# Substitutions in a nanobody directed at a ChrR-like cupin

The target was a ChrR-like cupin domain-containing protein from Pseudomonadota.

Target sequence: MSVMLCTAESQKTHGSAARDRITLPYPKFQKLDPIPWRPWVMDGVQYKLLSVNSRTGGFTCMLKVLPGVEAPIHHHLGAIEVMVMEGDICYEDADIGGPGDYMFEPAGDIHQPRTKAGCVLFCVFDGPIAGLAPDGSIAGIVDYKVMLEMAARDGVAEGVHR

Starting nanobody, numbered sequentially along the chain: ELQLVESGGGLVQAGGSLTVSCAASGDIFSNFLMGWSRQAPGKERELVAEITVGGSTNYADTVKGRFTISRDNAKNTLYLQMNSLKPEDTAMYYCAASFFSGSVGGYHHWGQGTQVTVSG

Predicted complex (target, then binder):
Amino acid sequence: MSVMLCTAESQKTHGSAARDRITLPYPKFQKLDPIPWRPWVMDGVQYKLLSVNSRTGGFTCMLKVLPGVEAPIHHHLGAIEVMVMEGDICYEDADIGGPGDYMFEPAGDIHQPRTKAGCVLFCVFDGPIAGLAPDGSIAGIVDYKVMLEMAARDGVAEGVHR
Amino acid sequence: ELQLVESGGGLVQAGGSLTVSCAASGDIFSNFLMGWSRQAPGKERELVAEITVGGSTNYADTVKGRFTISRDNAKNTLYLQMNSLKPEDTAMYYCAASFFSGSVGGYHHWGQGTQVTVSG
């Protein structure tokens, strides 16, 4: 029988006198189920924003890709780490990822992922992404500031770690 | 929060010129592909012009050579210079923002519009 091991409440403070000047909250688990899915920057993709990184311009989010969606071709300015949580996804050739599979996408990749059944992904973006114009130039740039602005517009920014 | 506010619309004679402007709030204007769309009564909204982060432009065939889109990132302002205006240019003109070309990814933020009416 499994037993929950994290049952005792710790009375932690921010420590010494020097650390008492830092009023940072303790890390807390973010409950994701209550966060509604919202339309993202790509048609047929929804997001939940989890955290942003102002040093890299990156962000971490859950992405939900609806069945039959082909994302616009886009350019990753930083590496992306992807964990498949539900469903399936195929980037190129017949390499199909399913639940528990991990993909590391190097910086500079240009790709168009596809899904037949839809999928839910956990994604860490180490930098901004750029939309491409038809002539191959950079159309617009999605970075941590854009993601915060979108989350604020969508009423889902309150719990985002910064 | 990004807000887009158009201005500069009005009544103009055929053959005349007019500049419409779009002021953006917030500090992410420079991240956007920006565009102008228009909607005439009884018609669907159509893309008129767009300009990328890097300054590349695209125009609808019906306005190419007559309209010029430009942006000033320091002032968070988008412009549309309209020359050689025709009665068929009469429409509500909307400022819009996106990260992908309107032909590929659609526009995500819209202003309230400014009316342009071309008489004669």

Every structure and binding effect described here was predicted by computation rather than measured.

## Positions in CDR1 and CDR2

The first mutant carried I28F, which in silico left affinity for the target about the same. In the nanobody's CDR1, Ile28 lay against the target's helical residues Lys145, Val146 and Glu149. Phenylalanine met the same residues, so the larger ring apparently had little to add, although the binder's Val53 gained a contact with target Ile141. The starting design remained the running best.

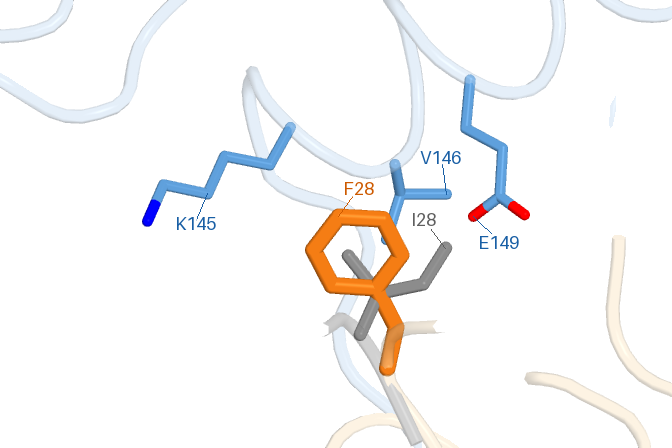
I28F beside target Lys145, Val146 and Glu149, with the old side chain in gray, the new one in orange and the target's residues in blue. Here and below, any dashes link polar atoms that lie close in one sampled model; the discussion ignores those that don't recur across predictions.

For the G54E mutant, in CDR2, predicted binding improved. Gly54 had only grazed Ile138 in a target loop, whereas glutamate rested against that residue and formed a hydrogen bond to its backbone. Glutamate probably suited the site because its methylene groups can cover a nonpolar surface while its carboxylate accepts a hydrogen bond. G54E entered the running best.

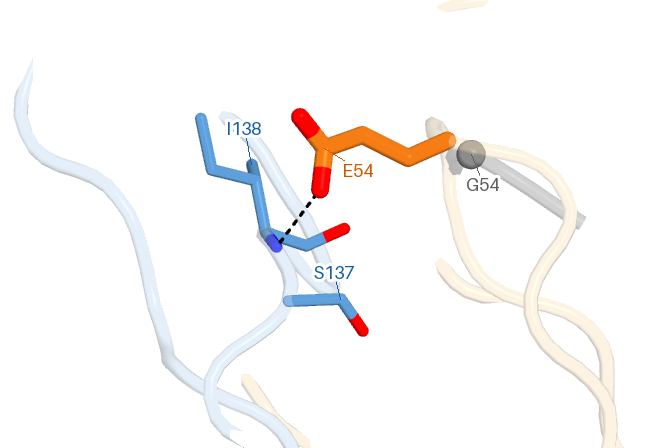
G54E beside target Ser137 and Ile138.

Scoring N31V together with the reversion E54G suggested far poorer binding. In CDR1, Asn31 had paired its backbone with that of target Ile141, hydrogen-bonded through its side chain to the Ile141 backbone and to Asp143, and touched Val146. The mutant could not be placed reliably on the target, so its contacts were unknown. Valine cannot reproduce an amide's hydrogen bonds, and glycine removed the side chain that had reached target Ile138, so both substitutions may have contributed. Neither was kept.

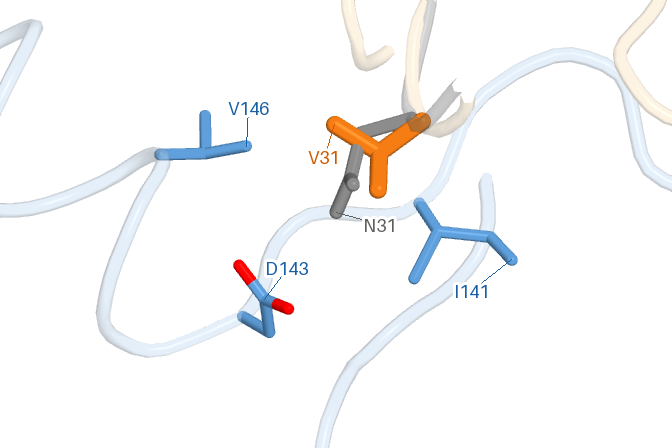
N31V, with the mutant laid onto the earlier design's pose, beside target Ile141, Asp143 and Val146.

## The target helix and the loop around Ile138

The next mutant combined D27Q in CDR1 with F99T in CDR3, and its computed affinity fell. Residue 27 merely brushed target Lys145, whether as aspartate or glutamine. Phe99, however, had spanned a hydrophobic patch formed by target Val41, Val146 and Met150, of which threonine reached only Val146. Loss of the ring was therefore the likelier cause, though it was not tested alone. The running best was unchanged.

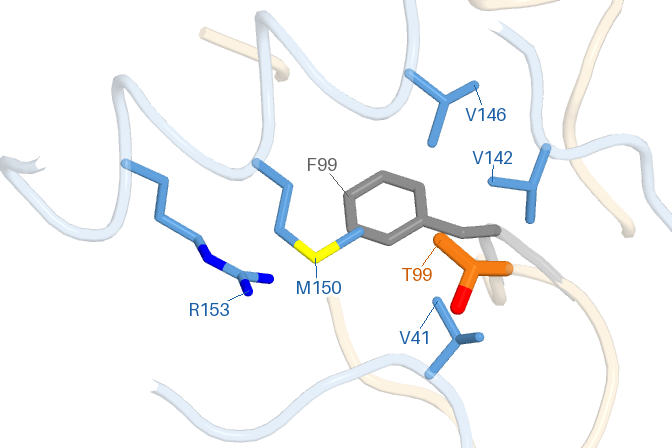
F99T among target Val41, Val142, Val146, Met150 and Arg153.

For the mutant with I28L and E54L, binding was expected to persist almost unchanged. In the running best, Ile28 touched target Lys145 and Glu149, and leucine there reached Val146 as well. Leu54 stayed against target Ile138 but could not hydrogen-bond to it. Elsewhere, binder Thr52 gained contact with Ile138 and binder His108 bonded to target Asp43, while backbone hydrogen bonds from binder Leu2 to Glu149 and from binder Leu33 to Ala139 disappeared. Gains and losses may have cancelled, and the pair was not adopted.

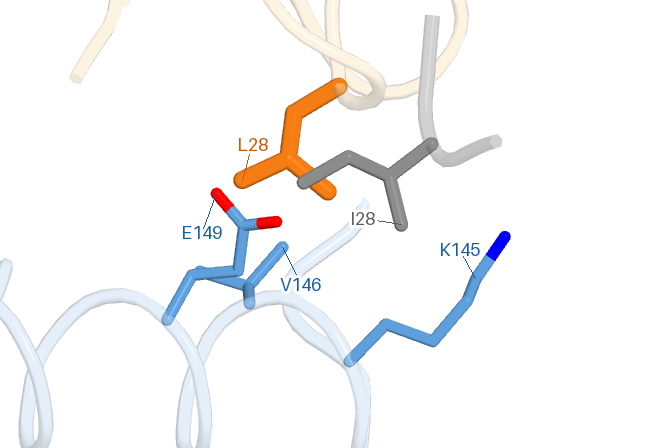
I28L beside target Lys145, Val146 and Glu149.

Scoring E54L alone pointed to poorer predicted binding. Where glutamate had held target Ile138, leucine now made no lasting contact, and the hydrogen bonds from binder Leu2 to target Glu149 and from binder Ser56 to target Asp135 were lost. Position 54 thus seemed to need a polar tip as well as length, and Glu54 was retained. The comparison also hinted that I28L had offset this cost in the preceding mutant.

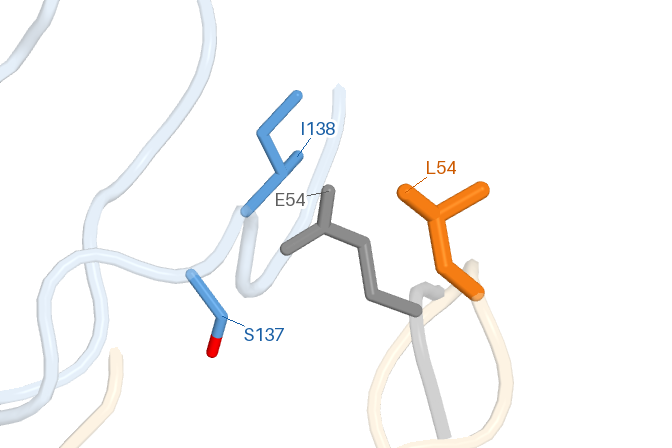
E54L beside target Ser137 and Ile138.

## The target strand at Ala139 and the loop at Asp135

In silico, N31S with V53I lowered affinity. Ser31 preserved the backbone pairing with target Ile141 but lost asparagine's side-chain hydrogen bonds and its contact with Val146. In CDR2, Ile53 kept valine's backbone bond to target Ala139 and its contacts with Ala139 and Ile141, and extended to Ile138 and Gly140. Binder His108 also came against target Val41. The added packing apparently failed to repay the losses at position 31, and both substitutions were set aside.

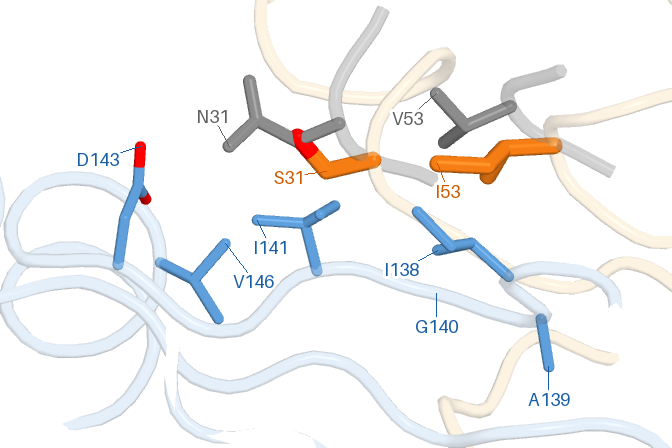
V53I and N31S along target Ile138 to Ile141, with Asp143 and Val146.

For the mutant carrying V53D and S56R, modelled binding deteriorated sharply. Val53 had lain against target Ala139 and Ile141, sharing a backbone bond with Ala139, and Ser56 had hydrogen-bonded to target Asp135. No dependable arrangement of the mutant complex emerged. A carboxylate would be costly to bury against those nonpolar residues, and arginine might have been too long for serine's place, but their effects could not be separated. The running best stood.

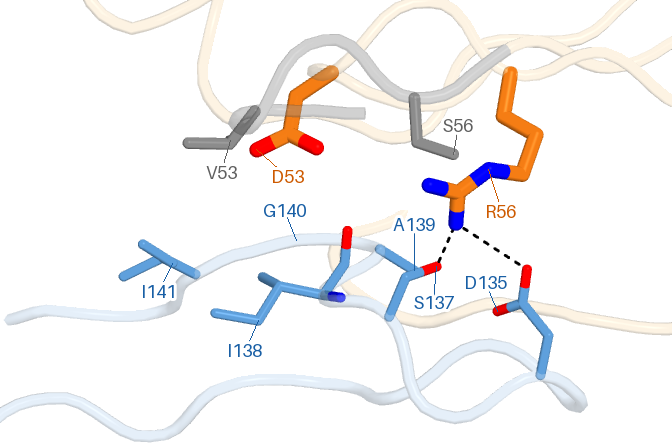
V53D and S56R near target Asp135 and the stretch from Ser137 to Ile141.

Scoring N31S with S56Y predicted poorer binding. Ser31 touched target Ile141 and paired with its backbone, but again lacked the amide's hydrogen bonds. Tyr56 exchanged serine's hydrogen bond to target Asp135 for packing along Ala133, Pro134 and Asp135. Binder Leu33 lost its backbone bond to Ala139, while binder His108 and His109 gained contacts with target Val41 and Arg153, respectively. Broader contact again seemed a poor exchange for specific hydrogen bonds, and neither substitution was carried forward.

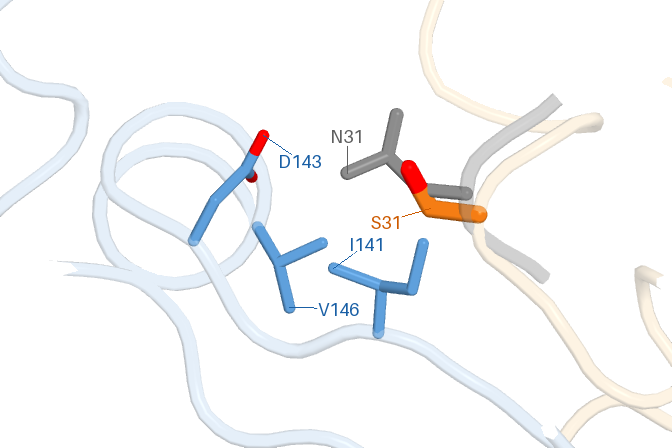
N31S beside target Ile141, Asp143 and Val146.

## The helical face from Lys145 to Arg153

The single substitution I28G lowered computed affinity. Ile28 had leaned on target Lys145 and Glu149, but glycine made no stable contact, and the backbone of binder Leu2 lost its hydrogen bond to Glu149. Lysine and glutamate carry their charges on aliphatic stems, and a hydrophobic side chain at position 28 probably helped by covering them. The running best kept Ile28.

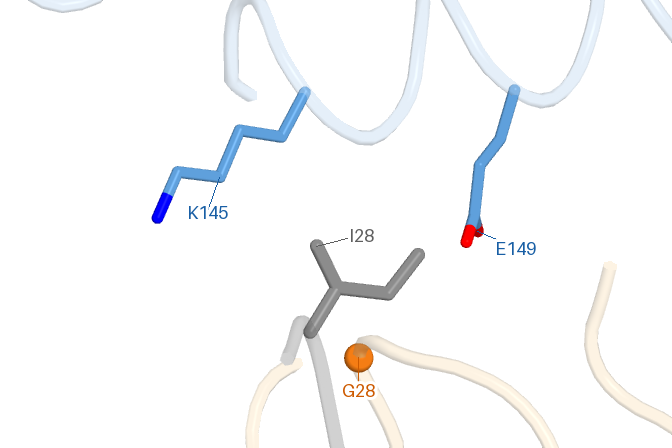
I28G beside target Lys145 and Glu149.

For the mutant combining I28L and H109F, binding was predicted to improve. Leu28 touched target Lys145 and Glu149, as isoleucine had. In CDR3, His109 had lacked a consistent partner in the running best, whereas Phe109 settled against target Glu149, Met150 and Arg153, and its neighbor His108 gained contact with target Val41. A phenyl ring is well suited to methionine and to the stems of charged residues, so the contacts pointed toward H109F, although I28L may have shared in the gain. Both entered the running best.

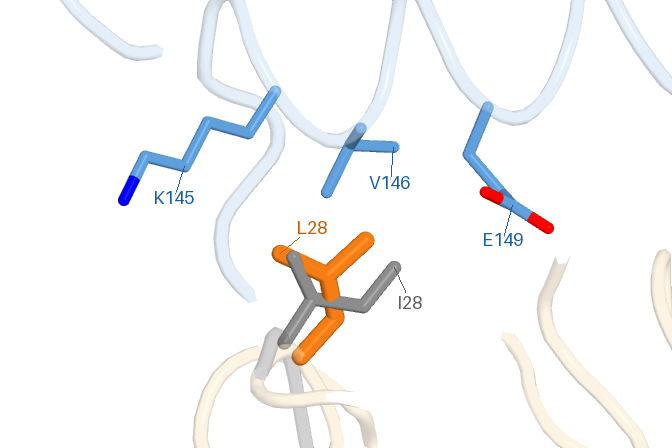
I28L against target Lys145, Val146 and Glu149.

## The polar site at Ile141 and Asp143

Scoring N31S by itself suggested weaker binding in the model. The backbone pairing with target Ile141 survived, but the side-chain hydrogen bonds to Ile141 and Asp143 vanished, as did the contact with Val146. This mutant isolated a cost that the earlier pairs had only implied. Serine, though polar, was probably too short to bridge the site, and Asn31 stayed.

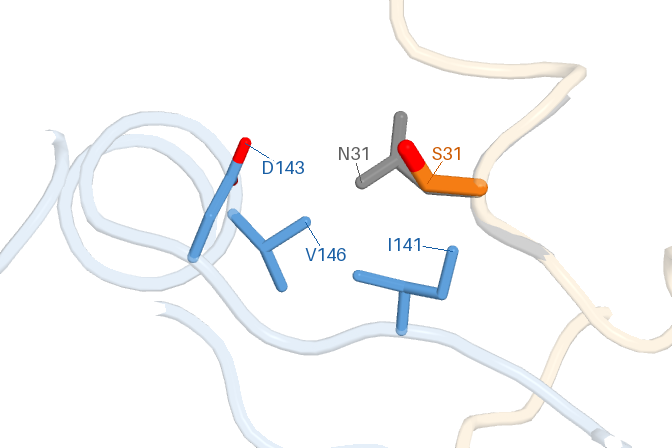
N31S with target Ile141, Asp143 and Val146.

In silico, N31H with S56D greatly lowered affinity. His31 retained the backbone pairing with target Ile141, the bond to Asp143 and the contact with Val146, but its side chain rested on Ile141 without bonding to that backbone. Ser56 had hydrogen-bonded to target Asp135 and Ser137; aspartate kept the latter bond but brought a negative charge close to Asp135. Binder Asp27 also lost a salt bridge to target Lys145. Repulsion and an imperfect replacement for the amide were both plausible causes, and the pair was discarded.

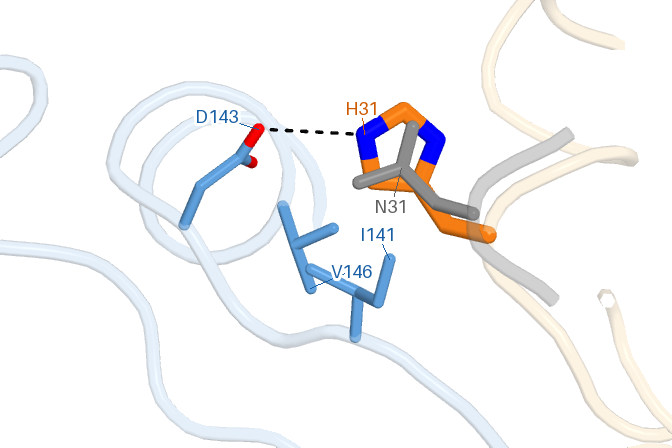
N31H beside target Ile141, Asp143 and Val146.

## CDR3 and CDR1 across the strand and helix

For the CDR3 mutant with S98G and H108T, modelled binding improved. Ser98 had made no steady contact, and Gly98 only skimmed target Gly140. His108 had touched target Val41 and bonded to its backbone; Thr108 lay against target Met150 instead, keeping the backbone hydrogen bond to Arg153. Binder Phe99 lost its backbone bond to Gly140, so the contacts did not clearly explain the gain. Smaller residues may have let the loop sit more comfortably. Both substitutions joined the running best.

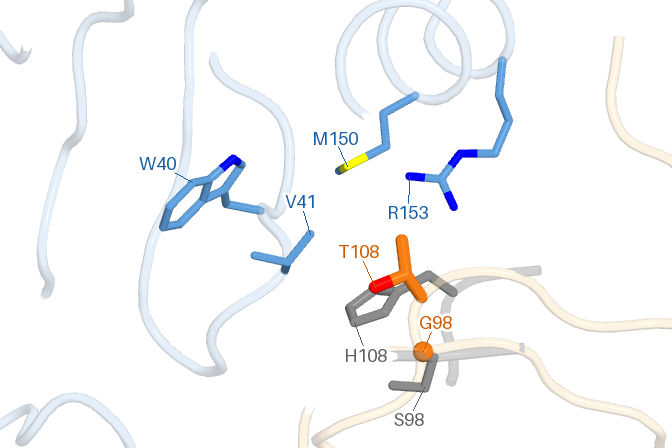
H108T and S98G with target Trp40, Val41, Met150 and Arg153.

Scoring L28G with the reversion F109H predicted much poorer binding. Gly28 gave up leucine's contacts with target Lys145, Val146 and Glu149, and His109 scarcely reached Arg153, where phenylalanine had covered Glu149, Met150 and Arg153. Binder Leu2 and Thr108 also lost packing against the helix. New hydrogen bonds from binder Thr52 and Val53 to target Ser137 and Ile138, respectively, apparently could not compensate for uncovering so much of it. The mutant was rejected.

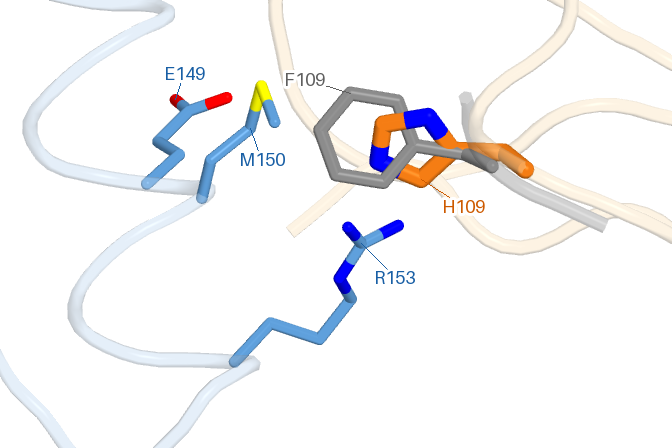
F109H beside target Glu149, Met150 and Arg153.

The substitution F99Y caused a large drop in computed affinity. Tyrosine touched the same target residues as phenylalanine, namely Val41, Gly140, Ile141, Val142 and Val146, so the contacts offered no explanation. One possibility was that the hydroxyl was crowded, or buried without a partner, in this nonpolar site. Phe99 was retained.

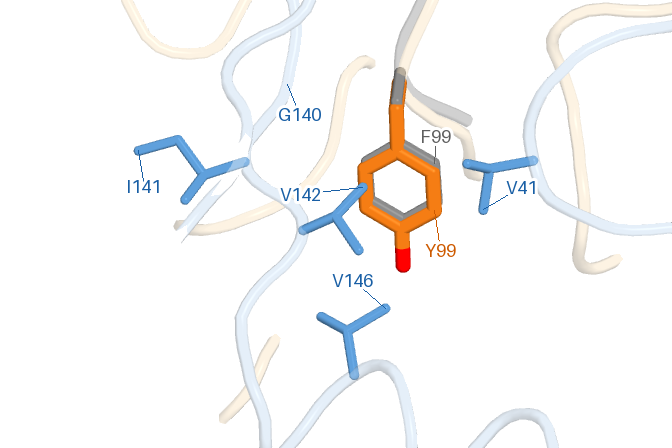
F99Y among target Val41, Gly140, Ile141, Val142 and Val146.

For the mutant with L28Y and N31D, binding was expected to deteriorate. Tyr28 stayed against target Lys145 and Glu149 and hydrogen-bonded to the latter, but lost Val146. Asp31 kept only the backbone pairing with target Ile141 and placed its charge near Asp143, while binder Ser56 lost its bond to target Ser137. Replacing a hydrogen-bond donor with a repelling carboxylate was the likelier cause, though L28Y could not be excluded. Neither was adopted.

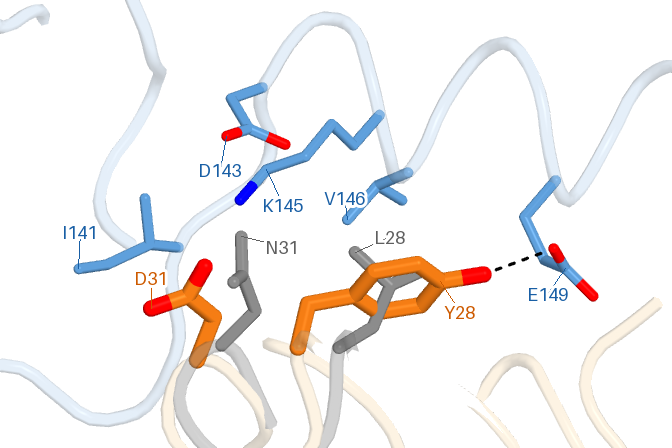
N31D and L28Y near target Ile141, Asp143, Lys145, Val146 and Glu149.

Scoring G98L indicated far poorer predicted binding. Like glycine, leucine had only marginal contact with target Gly140, and binder Ser103 even gained a hydrogen bond to target Asp43. The interface contacts therefore did not account for the loss. A bulky side chain may have crowded the nanobody's own CDR3 or altered its shape, and Gly98 was kept.

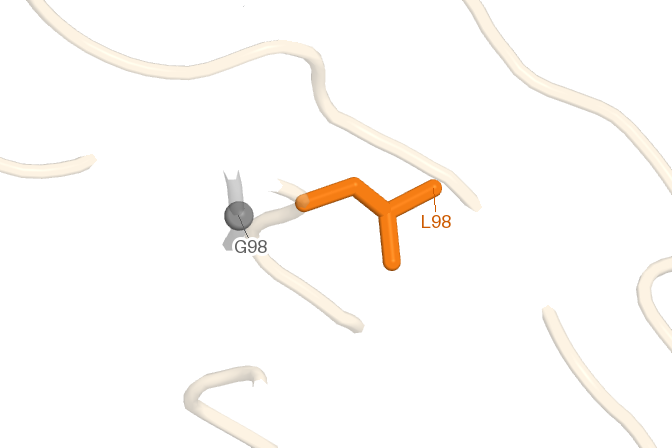
G98L, with no target residue close enough to be drawn.

## The interface as a whole

The best design overall carried I28L, G54E, S98G, H108T and H109F. It was predicted to bind far better than the starting nanobody, and its interface was modelled with confidence.

Final sequence: ELQLVESGGGLVQAGGSLTVSCAASGDLFSNFLMGWSRQAPGKERELVAEITVEGSTNYADTVKGRFTISRDNAKNTLYLQMNSLKPEDTAMYYCAAGFFSGSVGGYTFWGQGTQVTVSG

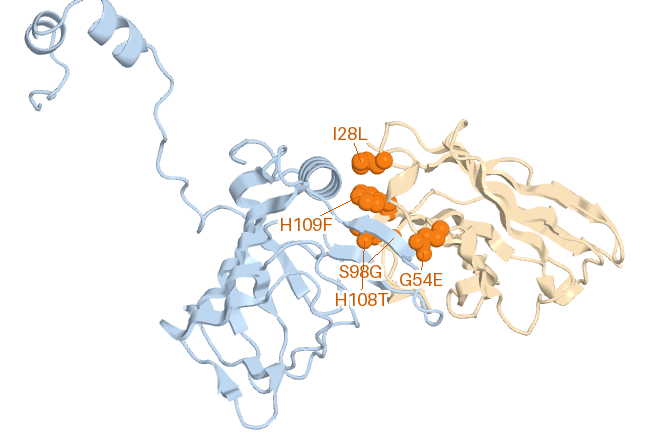
The whole final complex, with the target in pale blue, the binder in pale orange and the side chains that differ from the start as orange spheres.

The predictions favored a binder that covered the target's helix and the adjoining nonpolar surface with hydrophobic side chains. Position 28 needed a substantial one, such as leucine, against target Lys145, Val146 and Glu149, and the binder's Phe109 and Thr108 covered the region around Met150. Position 99 preferred phenylalanine between target Val41 and Val146. Its neighbor Phe100, never varied, lay against target Val41, Met42, Pro72 and Gly131.

Along the target's strand and loop, the predictions favored well-placed hydrogen bonds. The binder's Asn31 bridged Ile141 and Asp143, its Leu33 and Val53 paired with the backbone of Ala139, its Glu54 reached the backbone of Ile138, and its small, neutral Ser56 bonded to Asp135 and Ser137.

The changes to avoid in the binder were glycine at 28, loss of the amide at 31, leucine in place of Glu54, bulk at 98 and even an added hydroxyl at 99. On the less direct evidence of paired substitutions, the predictions also disfavored a small side chain at 99, a charge at 53, and acidic residues at 31 or 56, where they faced the target's own aspartates.